Antibody design against a bacterial MoaD/ThiS family protein

A leucine on a short helix stands out in this site, surrounded by side chains from both chains of the starting antibody Fv. The target is a bacterial MoaD/ThiS family protein, possibly a single domain of it. All structures and binding effects here are computational predictions, with no experimental measurement behind them.

Target: MSTQTNTKVRMFGALHSFRKEQGLESTTEVTIPPEGRTAQDLAHDLDLPMKKIEAVFVNHVVHGLDHLIQAGDRVAFVPTGIPGPHRLLLGIFGADRQNSMQ

Starting design: VH: EVQLVESGGGLVKPGGSLRLSCAASGFTFSSYVMHWVRQTPEKRLEWVATIDKSGSYSYFPDSVKGRFTISRDNAKNSLYLQMNSLRAEDTAVYYCARGLVDYDWPFYFAMDVWGQGTTVTVSS VL: DIVMTQTPLSLSVTPGQPASISCKSSQRLDPDDLYYDLNWYLQKPGQSPQLLIYYVSNRFSGVPDRFSGSGSGTDFTLKISRVEAEDVGVYYCMQLSYDPFTFGGGTKVEIK

The two are predicted to dock like this:
Amino acid sequence: MSTQTNTKVRMFGALHSFRKEQGLESTTEVTIPPEGRTAQDLAHDLDLPMKKIEAVFVNHVVHGLDHLIQAGDRVAFVPTGIPGPHRLLLGIFGADRQNSMQ
Amino acid sequence: EVQLVESGGGLVKPGGSLRLSCAASGFTFSSYVMHWVRQTPEKRLEWVATIDKSGSYSYFPDSVKGRFTISRDNAKNSLYLQMNSLRAEDTAVYYCARGLVDYDWPFYFAMDVWGQGTTVTVSS
Amino acid sequence: DIVMTQTPLSLSVTPGQPASISCKSSQRLDPDDLYYDLNWYLQKPGQSPQLLIYYVSNRFSGVPDRFSGSGSGTDFTLKISRVEAEDVGVYYCMQLSYDPFTFGGGTKVEIK
């Protein structure tokens, strides 16, 4: 079958550091099959530390790791530990909930 | 035309309270993260608060945390800043600003629309 | 807190001549981080700040091409290739890479 890649994947923060420690690029292209592949399965394919992944962005929308990635998607794995104001900007809820309730 | 207009500034004594408003027009207000930024008499710019699109989550630097509250009413296209326990150091022009967020590679953030500002003076 | 240090504090420029403004961050801004942001704002006399440059080098909509941004690590620069009278004001850099978000102290640009 084709060896052509069809989907761009980016890894940030601690995930970027993990990739560089392994001698790998933190932005890569992969082949997603026609039936798709969950973000969780893709993260396993990339040998990413699952406990350091908070979420995935797919085509500008934040999802959990059970989201089905399709060929041609733009995928970013988001690390744990994102500071409160950036969580707000990215739409990753739960940053400092006690301070935000009015 | 995209527009933000602040109001509610004035003179207040230390320990007092003041509520600022920001009226938005010309865009879908509920689709944007909003900020407050202040400019001191020395012309320094300081980030003051950020609120998410729904108004459910907000964040503040330590300098105002616990004293200031940010809120929004998306039905009225309005953003608010409640300032309590005011100090002389809070004297500034207060701007509301629209958050520009791009989720494409790379992710980036900016404040692309600013209001004219409203002046808060905290003095005995 | 990340300190953003701007130099010079002020510039006096003959019309048509170039200007260059430096912004140094107290910590590295890493383009491989999820939130790598260095923006430039201009505050013209009597006006509120306006966005000029985002993500180090991208001109915001409507900003003339005489403005350019560059830099990496801790060192960032705004250049104006040919200063015009409408470019007078105070220029601020801003980082949104670390909590809390912080601005530089400003650089005043005047016409000589």

Numbering runs sequentially along each chain, without an antibody scheme. Antibody residues are marked heavy-chain or light-chain; all others belong to the target. The leucine is Leu89, and the starting design is the first baseline.

Round 1 makes the CDR-H3 replacement heavy-chain Y103P, which is predicted to diminish binding. The tyrosine rests against Phe57, His60 and Leu90 and hydrogen-bonds to the Leu89 backbone. Proline lacks that reach and constrains the loop, a plausible cause, although the variant cannot be placed reliably.

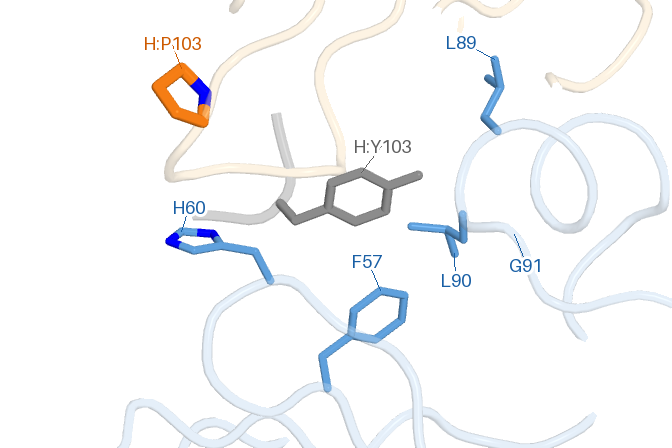
Heavy-chain Y103P overlaid on the earlier pose, with the old side chain gray, the new one orange, and target residues including Phe57, His60 and Leu90 blue. In every panel, a dashed line is a polar contact in that particular model; the text goes by what most predictions agree on, which may be fewer bonds.

Round 2, light-chain D33Q in CDR-L1, is predicted to boost binding. The aspartate has no stable partner, and glutamine only grazes Phe12 and Gly13, so the benefit may be indirect. Light-chain Asp32 gains a backbone-to-backbone hydrogen bond with Gly13, and light-chain Leu34 reaches Val78, while heavy-chain Trp105 leaves Phe12 and heavy-chain Phe109 leaves His86. This becomes the baseline.

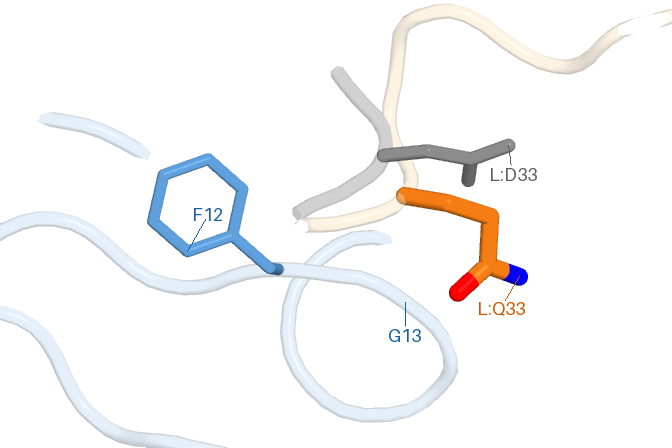
Light-chain D33Q beside Phe12 and Gly13.

Round 3 combines heavy-chain W105F with the reversal light-chain Q33D, and predicted binding diminishes. The CDR-H3 tryptophan spans two strands, Lys8 to Arg10 and Arg74 to Ala76. In a different pose, phenylalanine meets Phe12, Phe57, Ala76, Val78 and Leu90, and the restored aspartate meets Ala14. This round alone cannot separate the two effects.

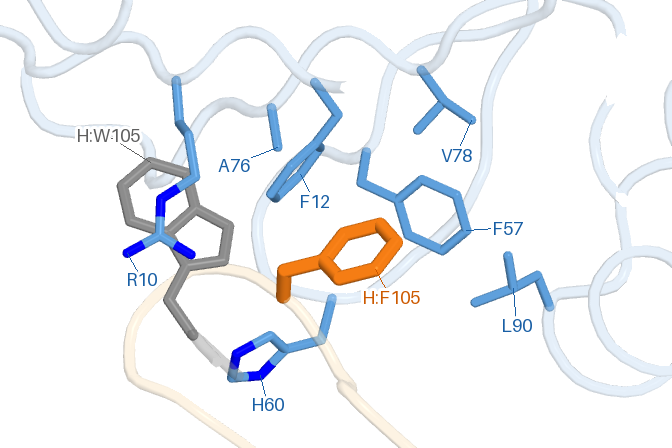
Heavy-chain W105F with Arg10, Phe12, Phe57 and Ala76.

Round 4 tests heavy-chain W105F alone, and it too is expected to diminish binding. The smaller ring trades both strands for Phe12, Phe57 and Leu90. The pose shifts, and heavy-chain Val101 and Tyr103 lose their hold on Leu89. The broad indole seems better suited to covering the strands, and it stays.

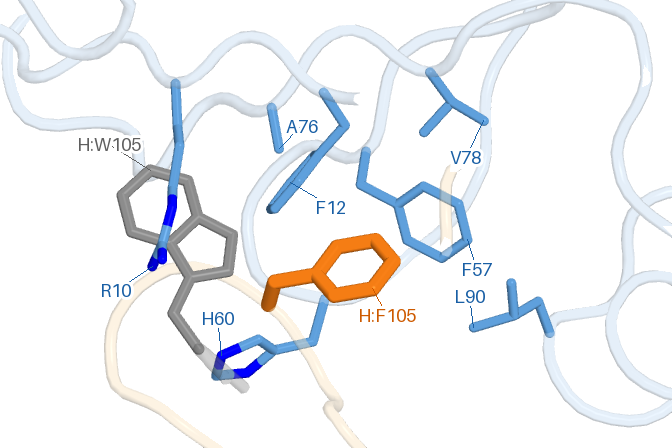
Heavy-chain W105F among Arg10, Phe12, Phe57 and Leu90.

In round 5, light-chain S97F/F101G in CDR-L3 is predicted to diminish binding sharply. Glycine removes a ring lying against Pro85, His86 and Leu89, while position 97 merely exchanges a faint contact with His86 for one with Pro83. The pose shifts. Uncovering the helix probably hurts, though neither replacement is isolated.

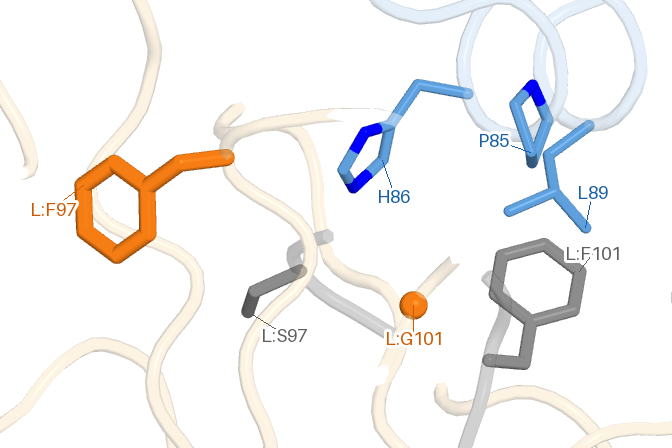
Light-chain S97F/F101G with Pro85, His86 and Leu89.

Round 6 pairs heavy-chain Y103M with light-chain S97F and greatly diminishes modelled binding. Methionine only brushes His60 and Arg74, supplying neither the tyrosine's aromatic packing nor its hydrogen bond. The new phenylalanine settles on Pro83, but in the shifted pose heavy-chain Thr50 and Asp52 leave Leu88. Either replacement could contribute.

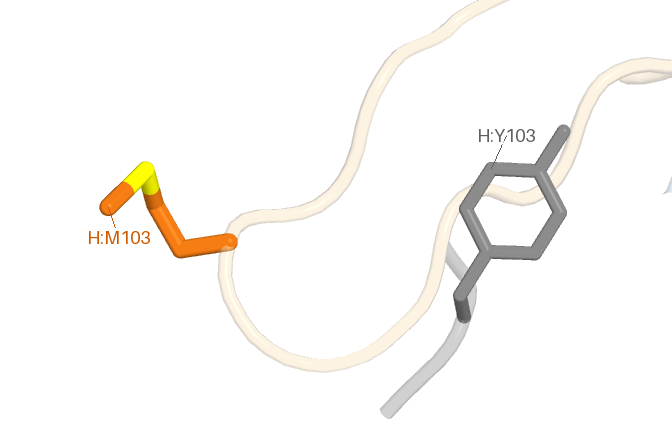
Heavy-chain Y103M, with the old binder overlaid on the new pose and no target residue near enough to draw.

Round 7, heavy-chain V101G in CDR-H3, is predicted to diminish binding severely. Valine sits against Leu89, and glycine may both remove that hydrophobic cover and loosen the loop. No dependable pose is available to check this.

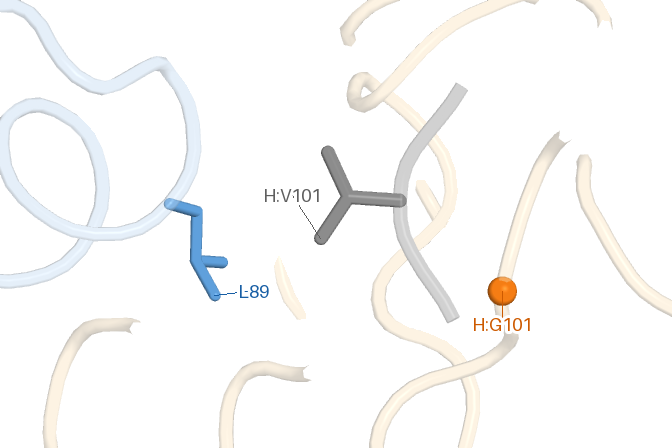
Heavy-chain V101G overlaid on the earlier pose beside Leu89.

With heavy-chain S58G and light-chain L34N in round 8, computed binding diminishes steeply. The CDR-H2 serine skims Leu88, and glycine skims Asn99 and Ser100 instead. The leucine contacts Phe12, Val78 and Leu90, whereas asparagine keeps only Phe12. A polar amide probably suits this greasy patch poorly, although the glycine may share responsibility.

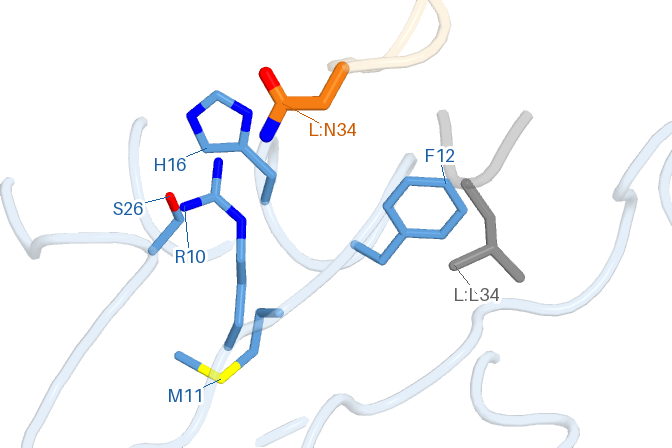
Light-chain L34N near Arg10, Phe12 and His16, with the old binder overlaid on the new pose.

Round 9 tries heavy-chain Y103G, which is expected to diminish binding greatly. Glycine has no side chain to offer Phe57, His60 or Leu90, and the pose is uncertain. Together with the proline and methionine variants, this suggests that a large aromatic group is useful here.

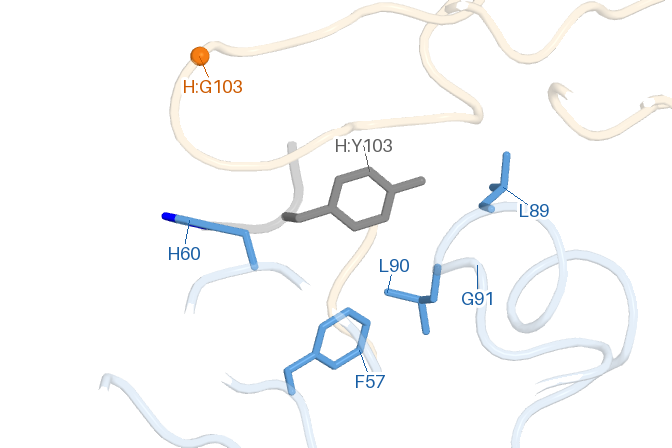
Heavy-chain Y103G overlaid on the earlier pose with Phe57, His60, Leu89 and Leu90.

Round 10, heavy-chain Y57W in CDR-H2, leaves predicted binding essentially unchanged. Both rings lean on Phe93, so the extra surface apparently adds little. The round 2 baseline stands.

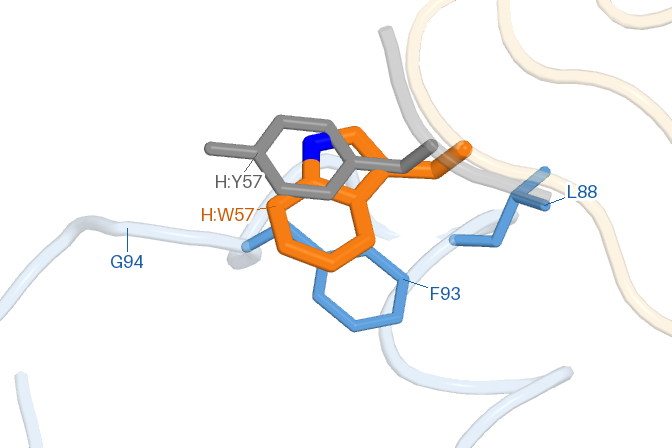
Heavy-chain Y57W beside Leu88, Phe93 and Gly94.

In round 11, heavy-chain Y59I/V101T is predicted to diminish binding strongly. The CDR-H2 tyrosine covers Gly84 and Pro85, while isoleucine meets Pro85 and Leu89. Threonine gives up the valine's contact with Leu89 and just reaches His60. The pose shifts, moving heavy-chain Thr50 and Asp52 from Leu88 to Leu89. The pair may misalign the antibody along the helix.

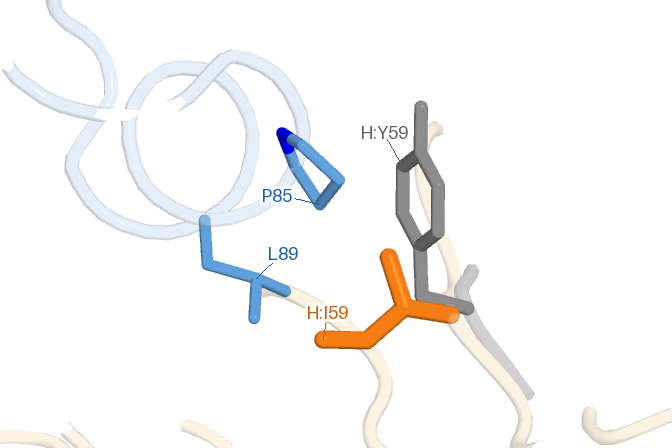
Heavy-chain Y59I near Pro85 and Leu89, with the old binder overlaid on the new pose.

Round 12 makes light-chain L96T in CDR-L3, and modelled binding is greatly diminished. Both residues hydrogen-bond to His86 through their backbone, so the direct contact does not explain the result. The pose shifts and heavy-chain Val101 and Tyr103 lose helix contacts, suggesting that leucine helps support the surrounding loops.

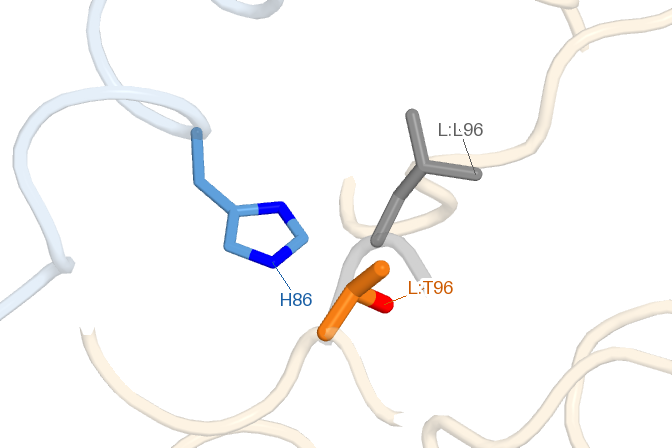
Light-chain L96T beside His86.

Round 13, heavy-chain S56Y/G99H, is predicted to boost binding. Neither original residue contacts the target consistently. The CDR-H2 tyrosine now grazes Arg97, the CDR-H3 histidine lies against Leu89, and heavy-chain Phe109 regains His86. Meanwhile heavy-chain Val101 leaves Leu89, and heavy-chain Tyr103 loses His60 and its hydrogen bond to Leu89. Histidine may compensate by covering that leucine, but the gain belongs to the pair, and both enter the baseline.

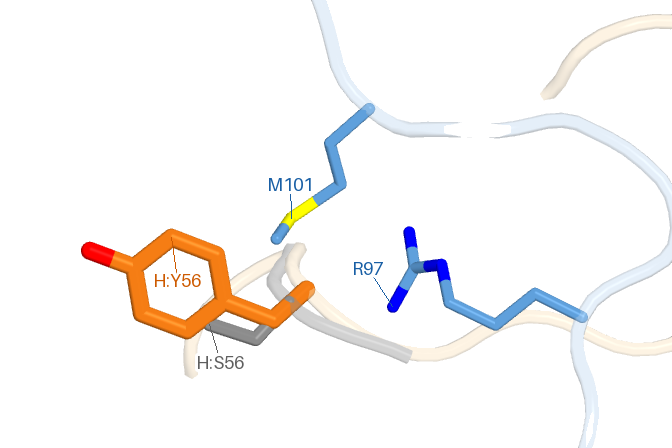
Heavy-chain S56Y with Arg97 and Met101.

Heavy-chain D52F/Y57W, in round 14, diminishes predicted binding severely. The aspartate contacts Leu88, and the tyrosine contacts Leu88 and Phe93; the variant has no trustworthy pose. Since the tryptophan is neutral on an earlier baseline, crowding by phenylalanine is the likelier cause, though it is not tested alone.

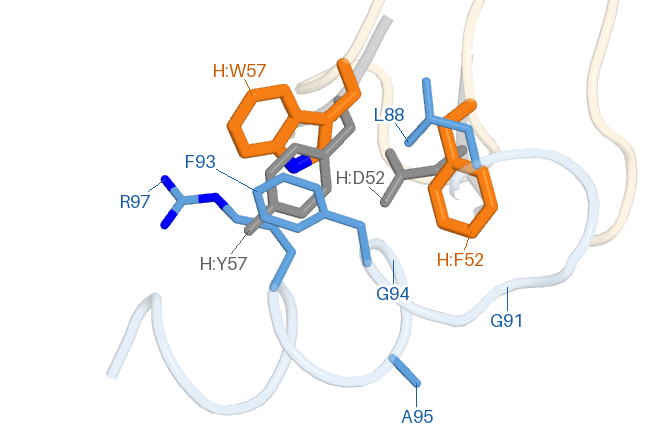
Heavy-chain D52F/Y57W near Leu88, Phe93 and Arg97.

Round 15 introduces heavy-chain P106I/F107Y in CDR-H3 and is predicted to boost binding. Proline has no lasting contact, whereas isoleucine takes over Phe57 and Leu90 from the old phenylalanine. The new tyrosine meets His60, as heavy-chain Tyr103 does once more. The pair appears to keep the hydrophobic patch covered while extending to its more polar edge. Both replacements are kept.

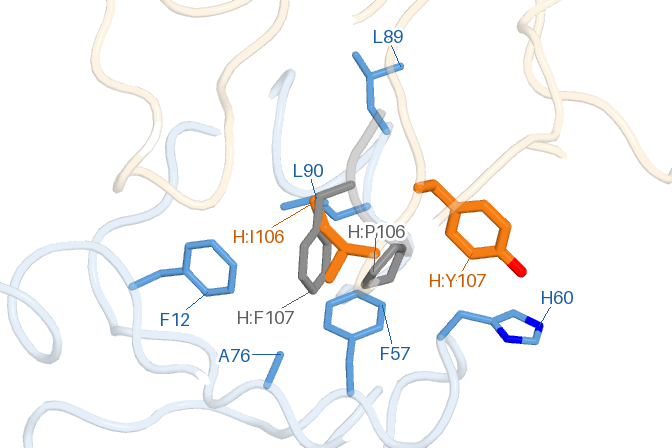
Heavy-chain P106I/F107Y with Phe57, His60, Leu89 and Leu90.

The best design carries heavy-chain S56Y/G99H/P106I/F107Y and light-chain D33Q. Together they are predicted to boost binding greatly over the start, with a confidently modelled interface.

Final design: VH: EVQLVESGGGLVKPGGSLRLSCAASGFTFSSYVMHWVRQTPEKRLEWVATIDKSGYYSYFPDSVKGRFTISRDNAKNSLYLQMNSLRAEDTAVYYCARHLVDYDWIYYFAMDVWGQGTTVTVSS VL: DIVMTQTPLSLSVTPGQPASISCKSSQRLDPDQLYYDLNWYLQKPGQSPQLLIYYVSNRFSGVPDRFSGSGSGTDFTLKISRVEAEDVGVYYCMQLSYDPFTFGGGTKVEIK

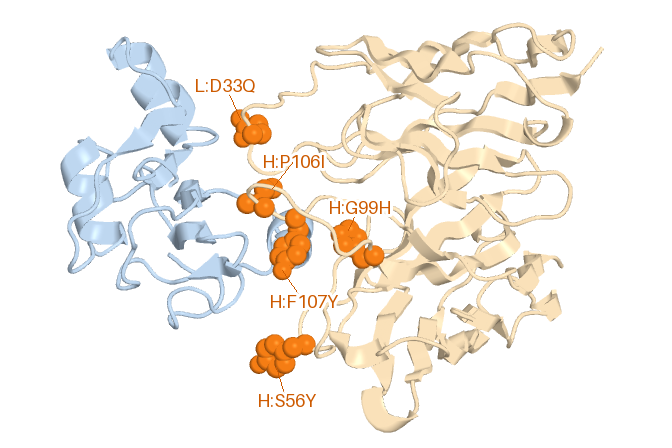
The whole final complex, with the target pale blue, the antibody pale orange, and side chains that differ from the start as orange spheres.

The predictions favor hydrophobic and aromatic cover along the helix from Gly84 to Leu90. Heavy-chain His99 and Phe109 and light-chain Phe101 surround Leu89, while heavy-chain Tyr59 covers Gly84 and Pro85. Beside the helix, they favor aliphatic side chains at heavy-chain 106, against Phe57 and Leu90, and light-chain 34, against Phe12 and Val78. Heavy-chain tyrosines at 103 and 107 suit His60, and heavy-chain Trp105 suits the strands, next to the salt bridge from heavy-chain Asp104 to Arg74. Glutamine is preferred to aspartate at light-chain 33, and either tyrosine or tryptophan can serve at heavy-chain 57.

The predictions disfavor shrinking heavy-chain Val101, Tyr103 or Trp105, and placing threonine at light-chain 96. Paired replacements also caution, less directly, against a polar residue at light-chain 34, glycine at light-chain 101 and a bulky ring at heavy-chain 52.